Mutating an antibody Fv against a DUF3870 domain

The target was a DUF3870 domain-containing protein from Thermanaerosceptrum fracticalcis. The site combined helical surfaces with neighbouring loops and mixed hydrophobic side chains with polar and charged ones.

Target sequence: MRGGNIVLPSSNKNWYVVGHGKLPTDIPTAKFLDIVLIGLEIDPNTDLIVNAYCTLYTPLARNMIRKMMIGYNISSQAEEIIKQIETRFHAASQRAIIVAFKNACINYSKAKQKQLNK

Starting Fv: VH: EVQLQQSGPELVKPGASVKMSCKASGYTFEDSDMHWVKQKPGQGLEWIGYIALARDLTKYNEKFKGKATLTSDKSSSTAYMELSSLASEDSAVYYCARLQYSEKGYYWGQGTLVTVSA VL: NIMMTQSPSSLAVSAGEKVTMSCKSSQSHYFSFLRYLNIAWYQQKPGQSPKLLIYWRSNRASGVPDRFTGSGSGTDFTLTISSVQAEDLAVYYCHQPLSPNTFGGGTKLEIK

A model of the two together, with the target as the first chain:
């Protein structure tokens, strides 16, 4: 069943895009910035996210975010991904993850536009 | 080549339900979204919703929530739409369509005519 | 929800004339992070299913004559037919793929 543990085939024609997000922090003692990168492997013929990696510390958190992204169409279903993160990922990194994902969407759109204009 | 073959016309009574089919061939059914579109005679195209097969996700135009139900059978590469509580305003041609933003991603079925008559 | 407004709703021109039709989207907060809307244009001749003309705003689909040009940016898009032919009699629809998917109301082109 594809919907449970989604595994889509990788291909040597898939694209890789990255986005990053950063939470501003003014916590004096920590001075820690939550910098989050999201890498997406996308099939440009279907616009489906084939694989995803998020630079979260724990494997559980990485896998949760990955499952919220794989199998979605980045060109038409980005809002569904953001909605899942907003409603189901309750952590201080939530905003940074959303920003990183939006940044990746922009980068994919730019790459797609550049290819189509050639 | 990609083909979307829809089931034949339906003549139904008010208050009944109808379930129509859209059989896909020529591509990997599970890697694409299937959209449904309504067109009343002499009128424009109205998006009903889609089923995103990679995620088993359905999305509906708010106007059609409760009216339309989208399902699929991946083993037969067939998408279904059921319309419930039929009324005269539901008389229309209903298209299934693959609406994927790439040169090779746009295909429409031939349409299923639904006529609701007393 | 994103609304797509097409204008004019209909027009009639003579063969050989240039036609421009418009598609304008309402704004949503998603457009600010996507920077632009990915628009497709469809032609629907009488009695037929819609046929793709333009995808990704400005790219002609295979087999579409050069007289069809898509353009635009942001929320404002146009389809131009540089020299209308008799077979261009159709209704033209724009479509955007962001949630929820929406079609414009259509522009009916008639040939005098």
């Amino acid at each position: 069943m594809r919907g449970g543990n989604i595994v889509l085939p990788s291909s040597n024609k898939n694209w890789y895009v990255v986005g990053h997000g950063k939470l501003p922090t003014d916590i004096p003692t920590a001075k820690f910035l939550d910098i989050v990168l999201i890498g997406l492997e996308i099939d440009p013929n279907t616009d489906l996210i084939v694989n995803a990696y998020c630079t979260l510390y724990t494997p559980l958190a990485r896998n949760m975010i990955r499952k919220m992204m794989i199998g979605y169409n980045i060109s038409s279903q980005a809002e569904e991904i953001i909605k899942q993160i907003e409603t189901r990922f309750h952590a201080a990194s939530q905003r940074a993850i959303i920003v990183a994902f939006k940044n990746a969407c922009i980068n994919y759109s730019k790459a797609k536009q550049k290819q189509l204009n050639k | 080549e990609v083909q979307l073959q829809q089931s034949g016309p339906e003549l139904v009574k008010p208050g009944a339900s109808v379930k129509m089919s859209c059989k896909a061939s020529g591509y990997t059914f599970e890697d694409s979204d299937m959209h449904w579109v309504k067109q009343k005679p002499g009128q424009g195209l109205e998006w009903i919703g889609y089923i995103a097969l990679a995620r088993d996700l359905t999305k509906y135009n708010e106007k059609f929530k409760g009216k339309a139900t989208l399902t699929s059978d991946k083993s037969s590469s067939t998408a279904y739409m059921e319309l419930s509580s039929l009324a005269s305003e539901d008389s229309a041609v209903y298209y299934c369509a693959r609406l994927q933003y790439s040169e090779k991603g746009y295909y429409w079925g031939q349409g299923t005519l639904v006529t609701v008559s007393a | 929800n994103i609304m797509m407004t097409q204008s004019p709703s209909s027009l009639a021109v003579s063969a050989g004339e240039k036609v421009t039709m418009s598609c304008k989207s309402s704004q949503s907060h998603y457009f600010s992070f996507l920077r632009y809307l990915n628009i497709a244009w469809y032609q629907q001749k009488p009695g037929q299913s819609p046929k793709l003309l333009i995808y990704w705003r400005s790219n002609r689909a295979s087999g579409v004559p050069d007289r069809f040009t898509g353009s635009g940016s942001g929320t404002d898009f146009t389809l131009t037919i540089s020299s209308v032919q008799a077979e261009d009699l159709a209704v033209y629809y724009c479509h955007q793929p962001l949630s929820p998917n929406t079609f414009g109301g259509g522009t009916k082109l008639e040939i005098k």

Every structure and binding outcome here was predicted by a model, and none was measured. Antibody residues carry HC or LC for the heavy or light chain, while unprefixed residues belong to the target. Numbering is sequential along each chain.

At the start, HC Asp33 and HC Tyr50 hydrogen-bonded to Gln77, HC Arg55 lay against Ile6, Gly71 and Tyr72, and HC Lys59 formed a salt bridge with Glu80. On the helices, LC Phe33 met Ile82, Lys102 and Cys105, and LC Tyr36 rested on Ser109. Each round mutated the best design so far, the incumbent, and was judged against it.

1. With HC Tyr50Asp, LC Tyr36Gln and LC Ser99Thr, computed binding went down sharply. The two tyrosines had supplied packing and hydrogen bonds at Gln77 and Ser109, whereas LC Ser99 only grazed Ser76 and Glu79. Losing two rings may have been costly, but the variant could not be placed reliably, so its contacts were unknown.

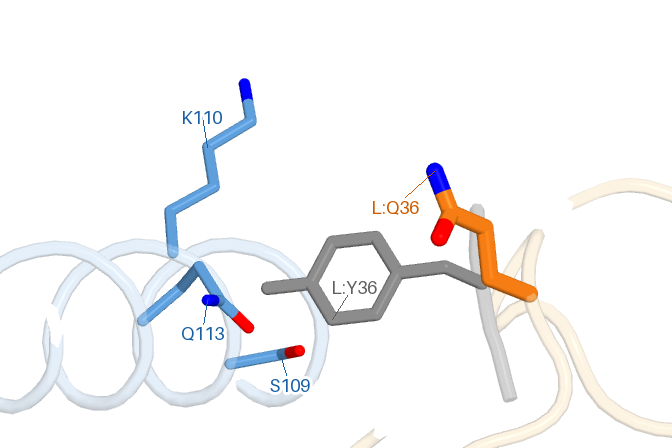
LC Tyr36Gln near Ser109, Lys110 and Gln113, with the old side chain gray, the new one orange and target residues blue. Each close-up shows one of several predicted models, with close polar atoms joined by dashes; a bond that most other predictions lack is treated as absent in the text.

2. HC Asp33Gly, HC Arg55Lys and LC Phe33Ile were far inferior by the computed score. No dependable pose emerged. Chemically, glycine gave up the side chain that had bonded to Gln77, lysine lacked arginine's broad hydrogen-bonding group, and isoleucine replaced the ring beside Ile82. Any of these could have mattered.

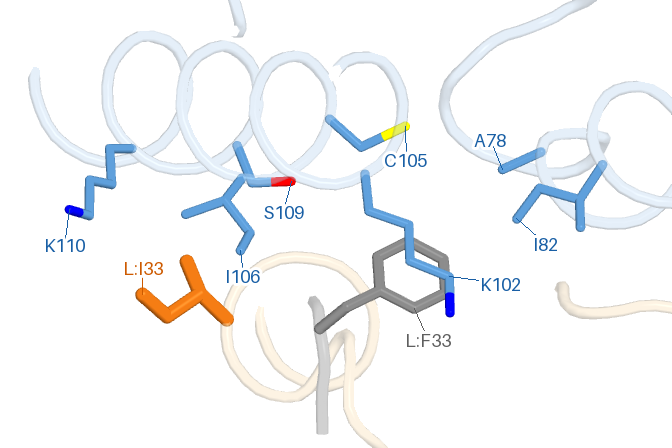
LC Phe33Ile laid onto the earlier pose, among Ile82, Lys102, Cys105 and Ile106.

3. Combining HC Tyr50Ile, HC Arg55Ser and LC Phe33Trp sent computed binding steeply down. The HC mutations removed groups that had bonded to Gln77 and Tyr72, and tryptophan may have been too bulky for the helical patch. The pose was too uncertain to check either idea.

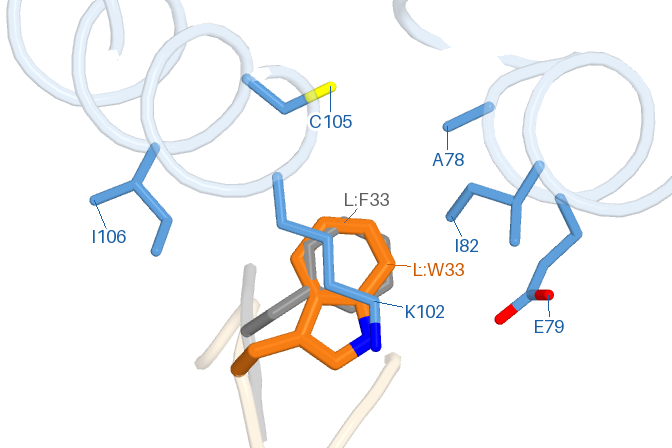
LC Phe33Trp beside Ala78, Ile82, Lys102 and Cys105.

4. HC Tyr50Phe, HC Ala54Thr and HC Ser102Gln lowered computed binding greatly. Phenylalanine lacked the hydroxyl available to Gln77, while the other mutations enlarged small residues next to Gly71 and Asn45. Without a trustworthy complex, the cause stayed unresolved.

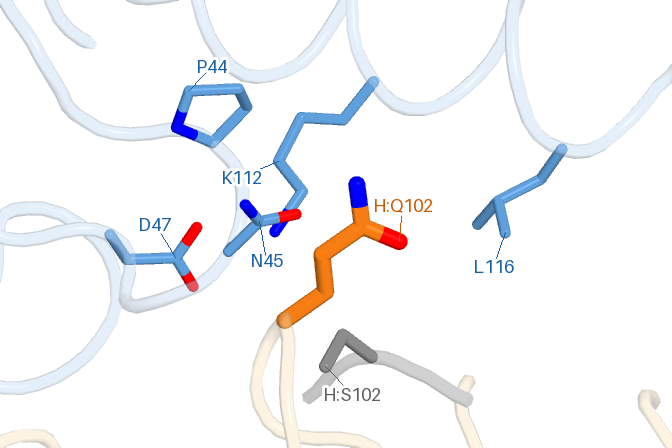
HC Ser102Gln near Asn45, Asp47 and Lys112.

5. The variant carrying HC Asp56Ser, HC Ser102Ala and LC Arg35Gly was much inferior by the predicted score. The old contacts did not explain this: HC Asp56 had no stable partner, HC Ser102 only brushed Asn45, and LC Arg35 sat near the similarly charged Lys110. The new pose was unreliable, and the starting design remained the incumbent.

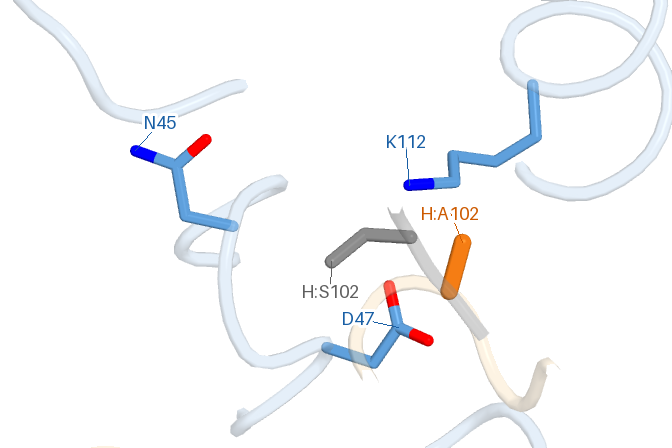
HC Ser102Ala with Asn45, Asp47 and Lys112.

6. After HC Leu53Pro, HC Ala54Leu and LC Phe33Tyr, computed binding went up substantially, and all three were carried forward. HC Ala54 had reached only Gly71; in a shifted pose, leucine also gathered Ile6, Leu8 and Leu48 into a hydrophobic cluster. LC Tyr33 kept the phenylalanine's partners and added Ile106, while HC position 53 made no lasting contact before or after. Fuller burial of two nonpolar patches was a plausible reason, though the proline might also have helped by shaping its loop.

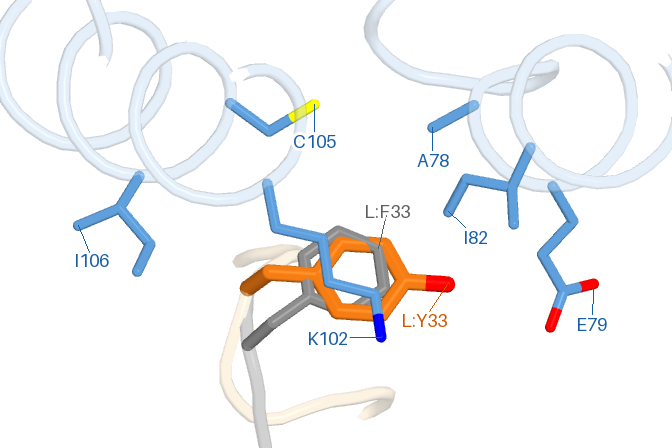
LC Phe33Tyr among Ile82, Lys102, Cys105 and Ile106.

7. LC Tyr33His, LC Arg35Gly and LC Tyr36Asn drove computed binding far below the new incumbent's. LC His33 lost the whole patch around Ile82 and Ile106, and LC Asn36 lost the tyrosine's contact, by then with Gln113. LC position 35 was unengaged either way. The pose moved, suggesting that smaller polar side chains held this loop poorly against the helices.

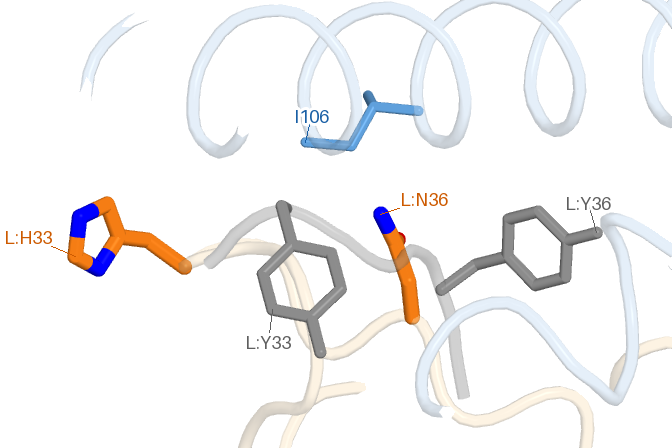
LC Tyr33His and LC Tyr36Asn with Ile106, the old binder laid onto the new pose.

8. HC Arg55Tyr, HC Tyr101Phe and LC Tyr36His proved markedly inferior by the computed score. The interface rearranged: HC position 55 left Ile6, Gly71 and Tyr72 for a surface around Leu8, Asp43 and Leu48, and HC position 101 moved from Asn45 and Thr46 toward Lys112 and Leu116. LC His36 bonded to Ser75 and Ser109, but HC Asp33 lost Gln77. The new contacts apparently did not repay those abandoned.

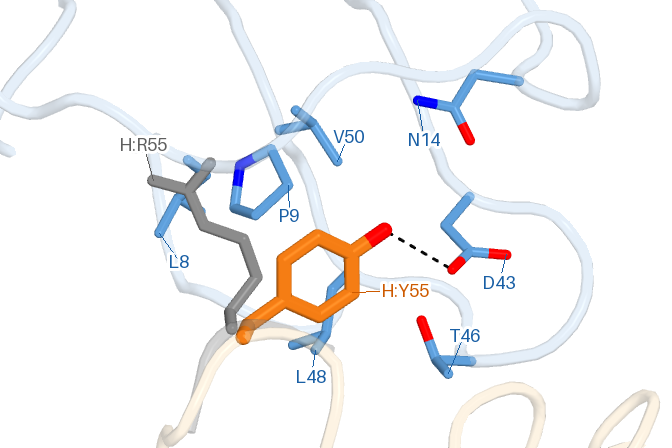
HC Arg55Tyr near Leu8, Pro9, Asp43 and Leu48, the old binder laid onto the new pose.

9. With HC Ser102Ile, LC Phe31Tyr and LC Tyr36Leu, computed binding fell a long way. HC Ser102 had hydrogen-bonded to Lys112 and the Asn45 backbone, whereas isoleucine merely leaned on Asn45. LC Leu36 lost Gln113, and either ring at LC position 31 lay against Glu79. The missing serine hydroxyl and LC Tyr36 ring were therefore the likelier causes.

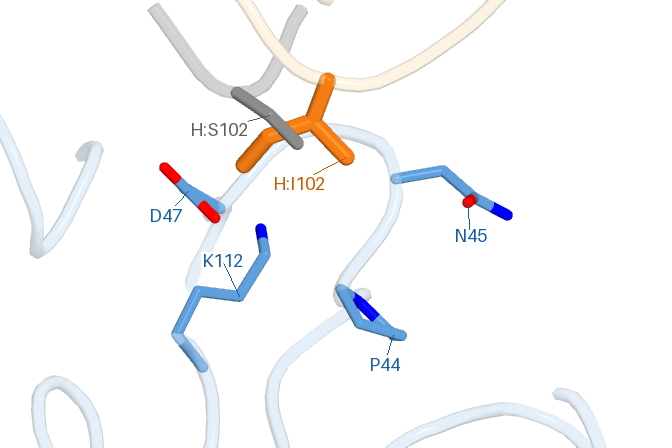
HC Ser102Ile beside Pro44, Asn45, Asp47 and Lys112.

10. HC Asp33Glu, HC Tyr101Gly and HC Ser102Thr were superior by the predicted score and gave the next incumbent. The longer HC Glu33 kept the hydrogen bonds to Ser76 and Gln77. Glycine surrendered the packing on Asn45 and Thr46, while HC Thr102 exchanged serine's bonds for one from its own backbone to Asp47 and settled against Ser75. A more flexible loop may have allowed this seating, but no mutation was tested alone.

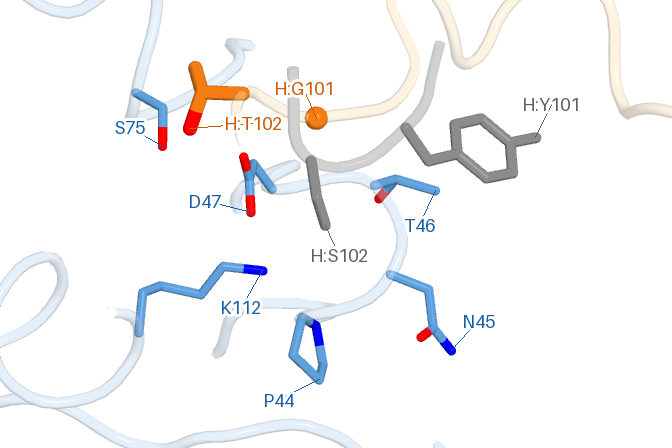
HC Ser102Thr and HC Tyr101Gly near Asn45, Thr46, Asp47 and Ser75.

11. Introducing HC Leu57Arg, HC Glu103Ser and LC Asn59Arg brought computed binding down heavily. As the pose shifted, HC position 57 traded Gln77 and Glu80 for Tyr72. HC Ser103 bonded to Ser75 but lost the glutamate's salt bridge with Lys112 and its packing on Leu116. LC Arg59 reached Leu116, evidently without making up the difference.

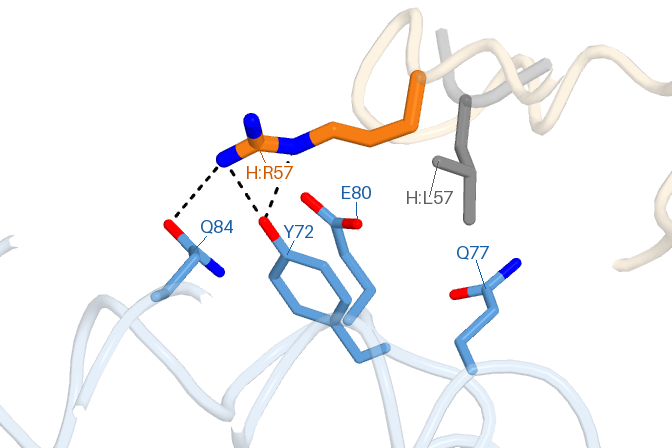
HC Leu57Arg with Tyr72, Gln77 and Glu80.

12. HC Asp31Ile, HC Asp56Gln and LC Leu34Thr left computed binding essentially unchanged, so the incumbent stayed. HC Ile31 retained Leu48 but not Thr46, and HC Leu54 lost its own contact with Leu48. HC Gln56 just reached Met1, and LC Thr34 gave up a faint touch on Ser75. These positions seemed tolerant, unless opposing effects cancelled.

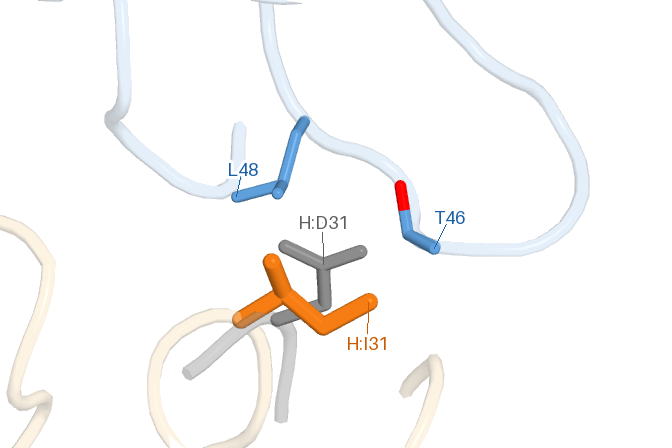
HC Asp31Ile beside Thr46 and Leu48.

13. With LC Phe31Asn, LC Leu34Phe and LC Leu98Gly, computed binding went up, and the variant became the incumbent. Where LC Leu34 had only skimmed Ser75, phenylalanine spread across Ser75, Ala78, Cys105 and Ser109, small residues that left room for a ring. LC Asn31 kept little contact with Glu79, and LC Gly98 released Ser76. The new aromatic packing was the most visible explanation, although it was not isolated.

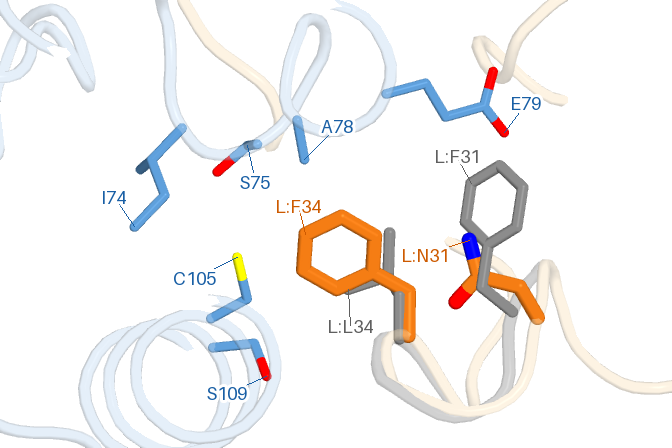
LC Leu34Phe and LC Phe31Asn near Ser75, Ala78, Glu79, Cys105 and Ser109.

14. HC Lys59His, LC Tyr36Met and LC Arg57Tyr came out inferior by the computed score. Histidine, shorter and mostly neutral, lost the salt bridge to Glu80. Methionine did not reproduce the ring's contact with Ser109, and LC Tyr57 lost a marginal one with Gln113. Gains elsewhere, including a hydrogen bond from LC Tyr33 to Glu79, seemed insufficient.

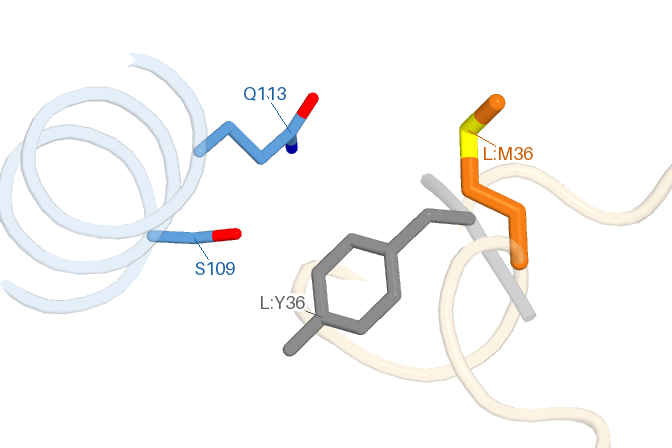
LC Tyr36Met beside Ser109 and Gln113.

15. HC Arg55Thr, LC Tyr33Asp and LC Arg57Ser took computed binding down. Threonine lay against Gly71 and Tyr72 but lacked arginine's reach to Ile6 and the backbone of Lys67 and Ile70. LC Asp33 left the largely nonpolar helical patch, probably a poor home for a carboxylate. LC Ser57 forfeited only a glancing contact with Gln113.

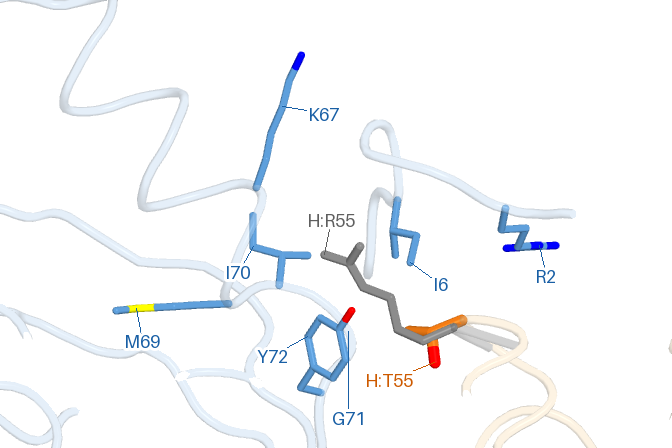
HC Arg55Thr among Ile6, Lys67, Ile70, Gly71 and Tyr72.

16. HC Tyr50Gly, HC Leu57Asp and HC Thr102Gln were far inferior by the predicted score. HC Asp57 replaced packing across Tyr72, Gln77 and Glu80 with a hydrogen bond to Gln77. HC Gln102 turned from Asp47 and Ser75 toward Pro44, Lys112 and Gln115. HC Tyr50 had hardly touched the target by then, but it may have supported HC Glu33, whose bond to Gln77 also disappeared.

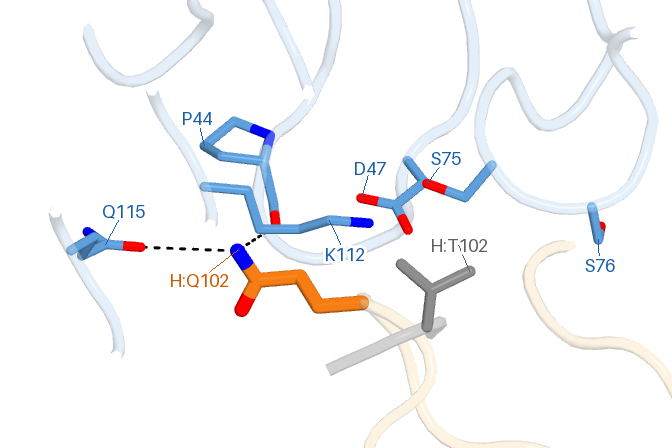
HC Thr102Gln with Pro44, Asp47, Ser75, Lys112 and Gln115.

The best design came from round 13 and combined the mutations of rounds 6, 10 and 13. Its computed binding was far above that of the start, and its interface was predicted with confidence.

Final Fv: VH: EVQLQQSGPELVKPGASVKMSCKASGYTFEDSEMHWVKQKPGQGLEWIGYIAPLRDLTKYNEKFKGKATLTSDKSSSTAYMELSSLASEDSAVYYCARLQGTEKGYYWGQGTLVTVSA VL: NIMMTQSPSSLAVSAGEKVTMSCKSSQSHYNSYFRYLNIAWYQQKPGQSPKLLIYWRSNRASGVPDRFTGSGSGTDFTLTISSVQAEDLAVYYCHQPGSPNTFGGGTKLEIK

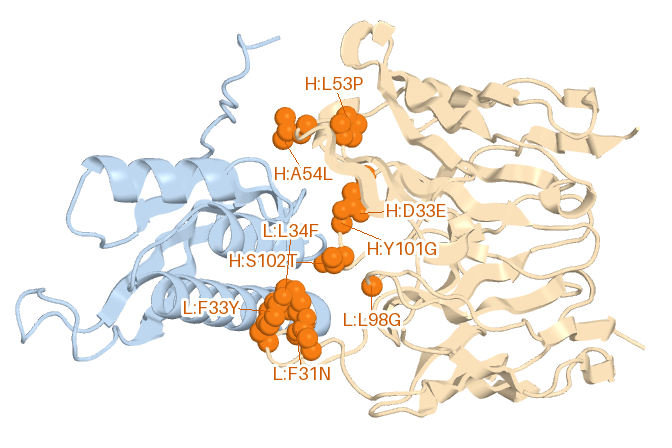
The final complex, with the target pale blue, the binder pale orange and side chains that differ from the start as orange spheres.

Because mutations always came in groups, the preferences of single positions remained inferences. On the heavy chain, the predictions favored a hydrophobic HC Leu54 against Ile6, Leu8 and Leu48, a long hydrogen-bond donor at HC Arg55 for the backbone of Lys67 and Ile70, and an uncharged HC Leu57 across Tyr72 and Gln77. Polar support came from an acid at HC position 33 for Ser76 and Gln77, a compact HC Thr102 beside HC Gly101, and salt bridges from HC Lys59 to Glu80 and HC Glu103 to Lys112. On the light chain, they favored aromatic cover of the helices by LC Tyr33, LC Phe34 and LC Tyr36, with the unmutated LC Trp56 on Gln113 and Leu116.

The predictions disfavored designs that replaced HC Tyr50, HC Arg55 or LC Tyr36, put a charge at HC position 57, placed a smaller polar residue at LC position 33, or broke either salt bridge, even when new contacts formed elsewhere.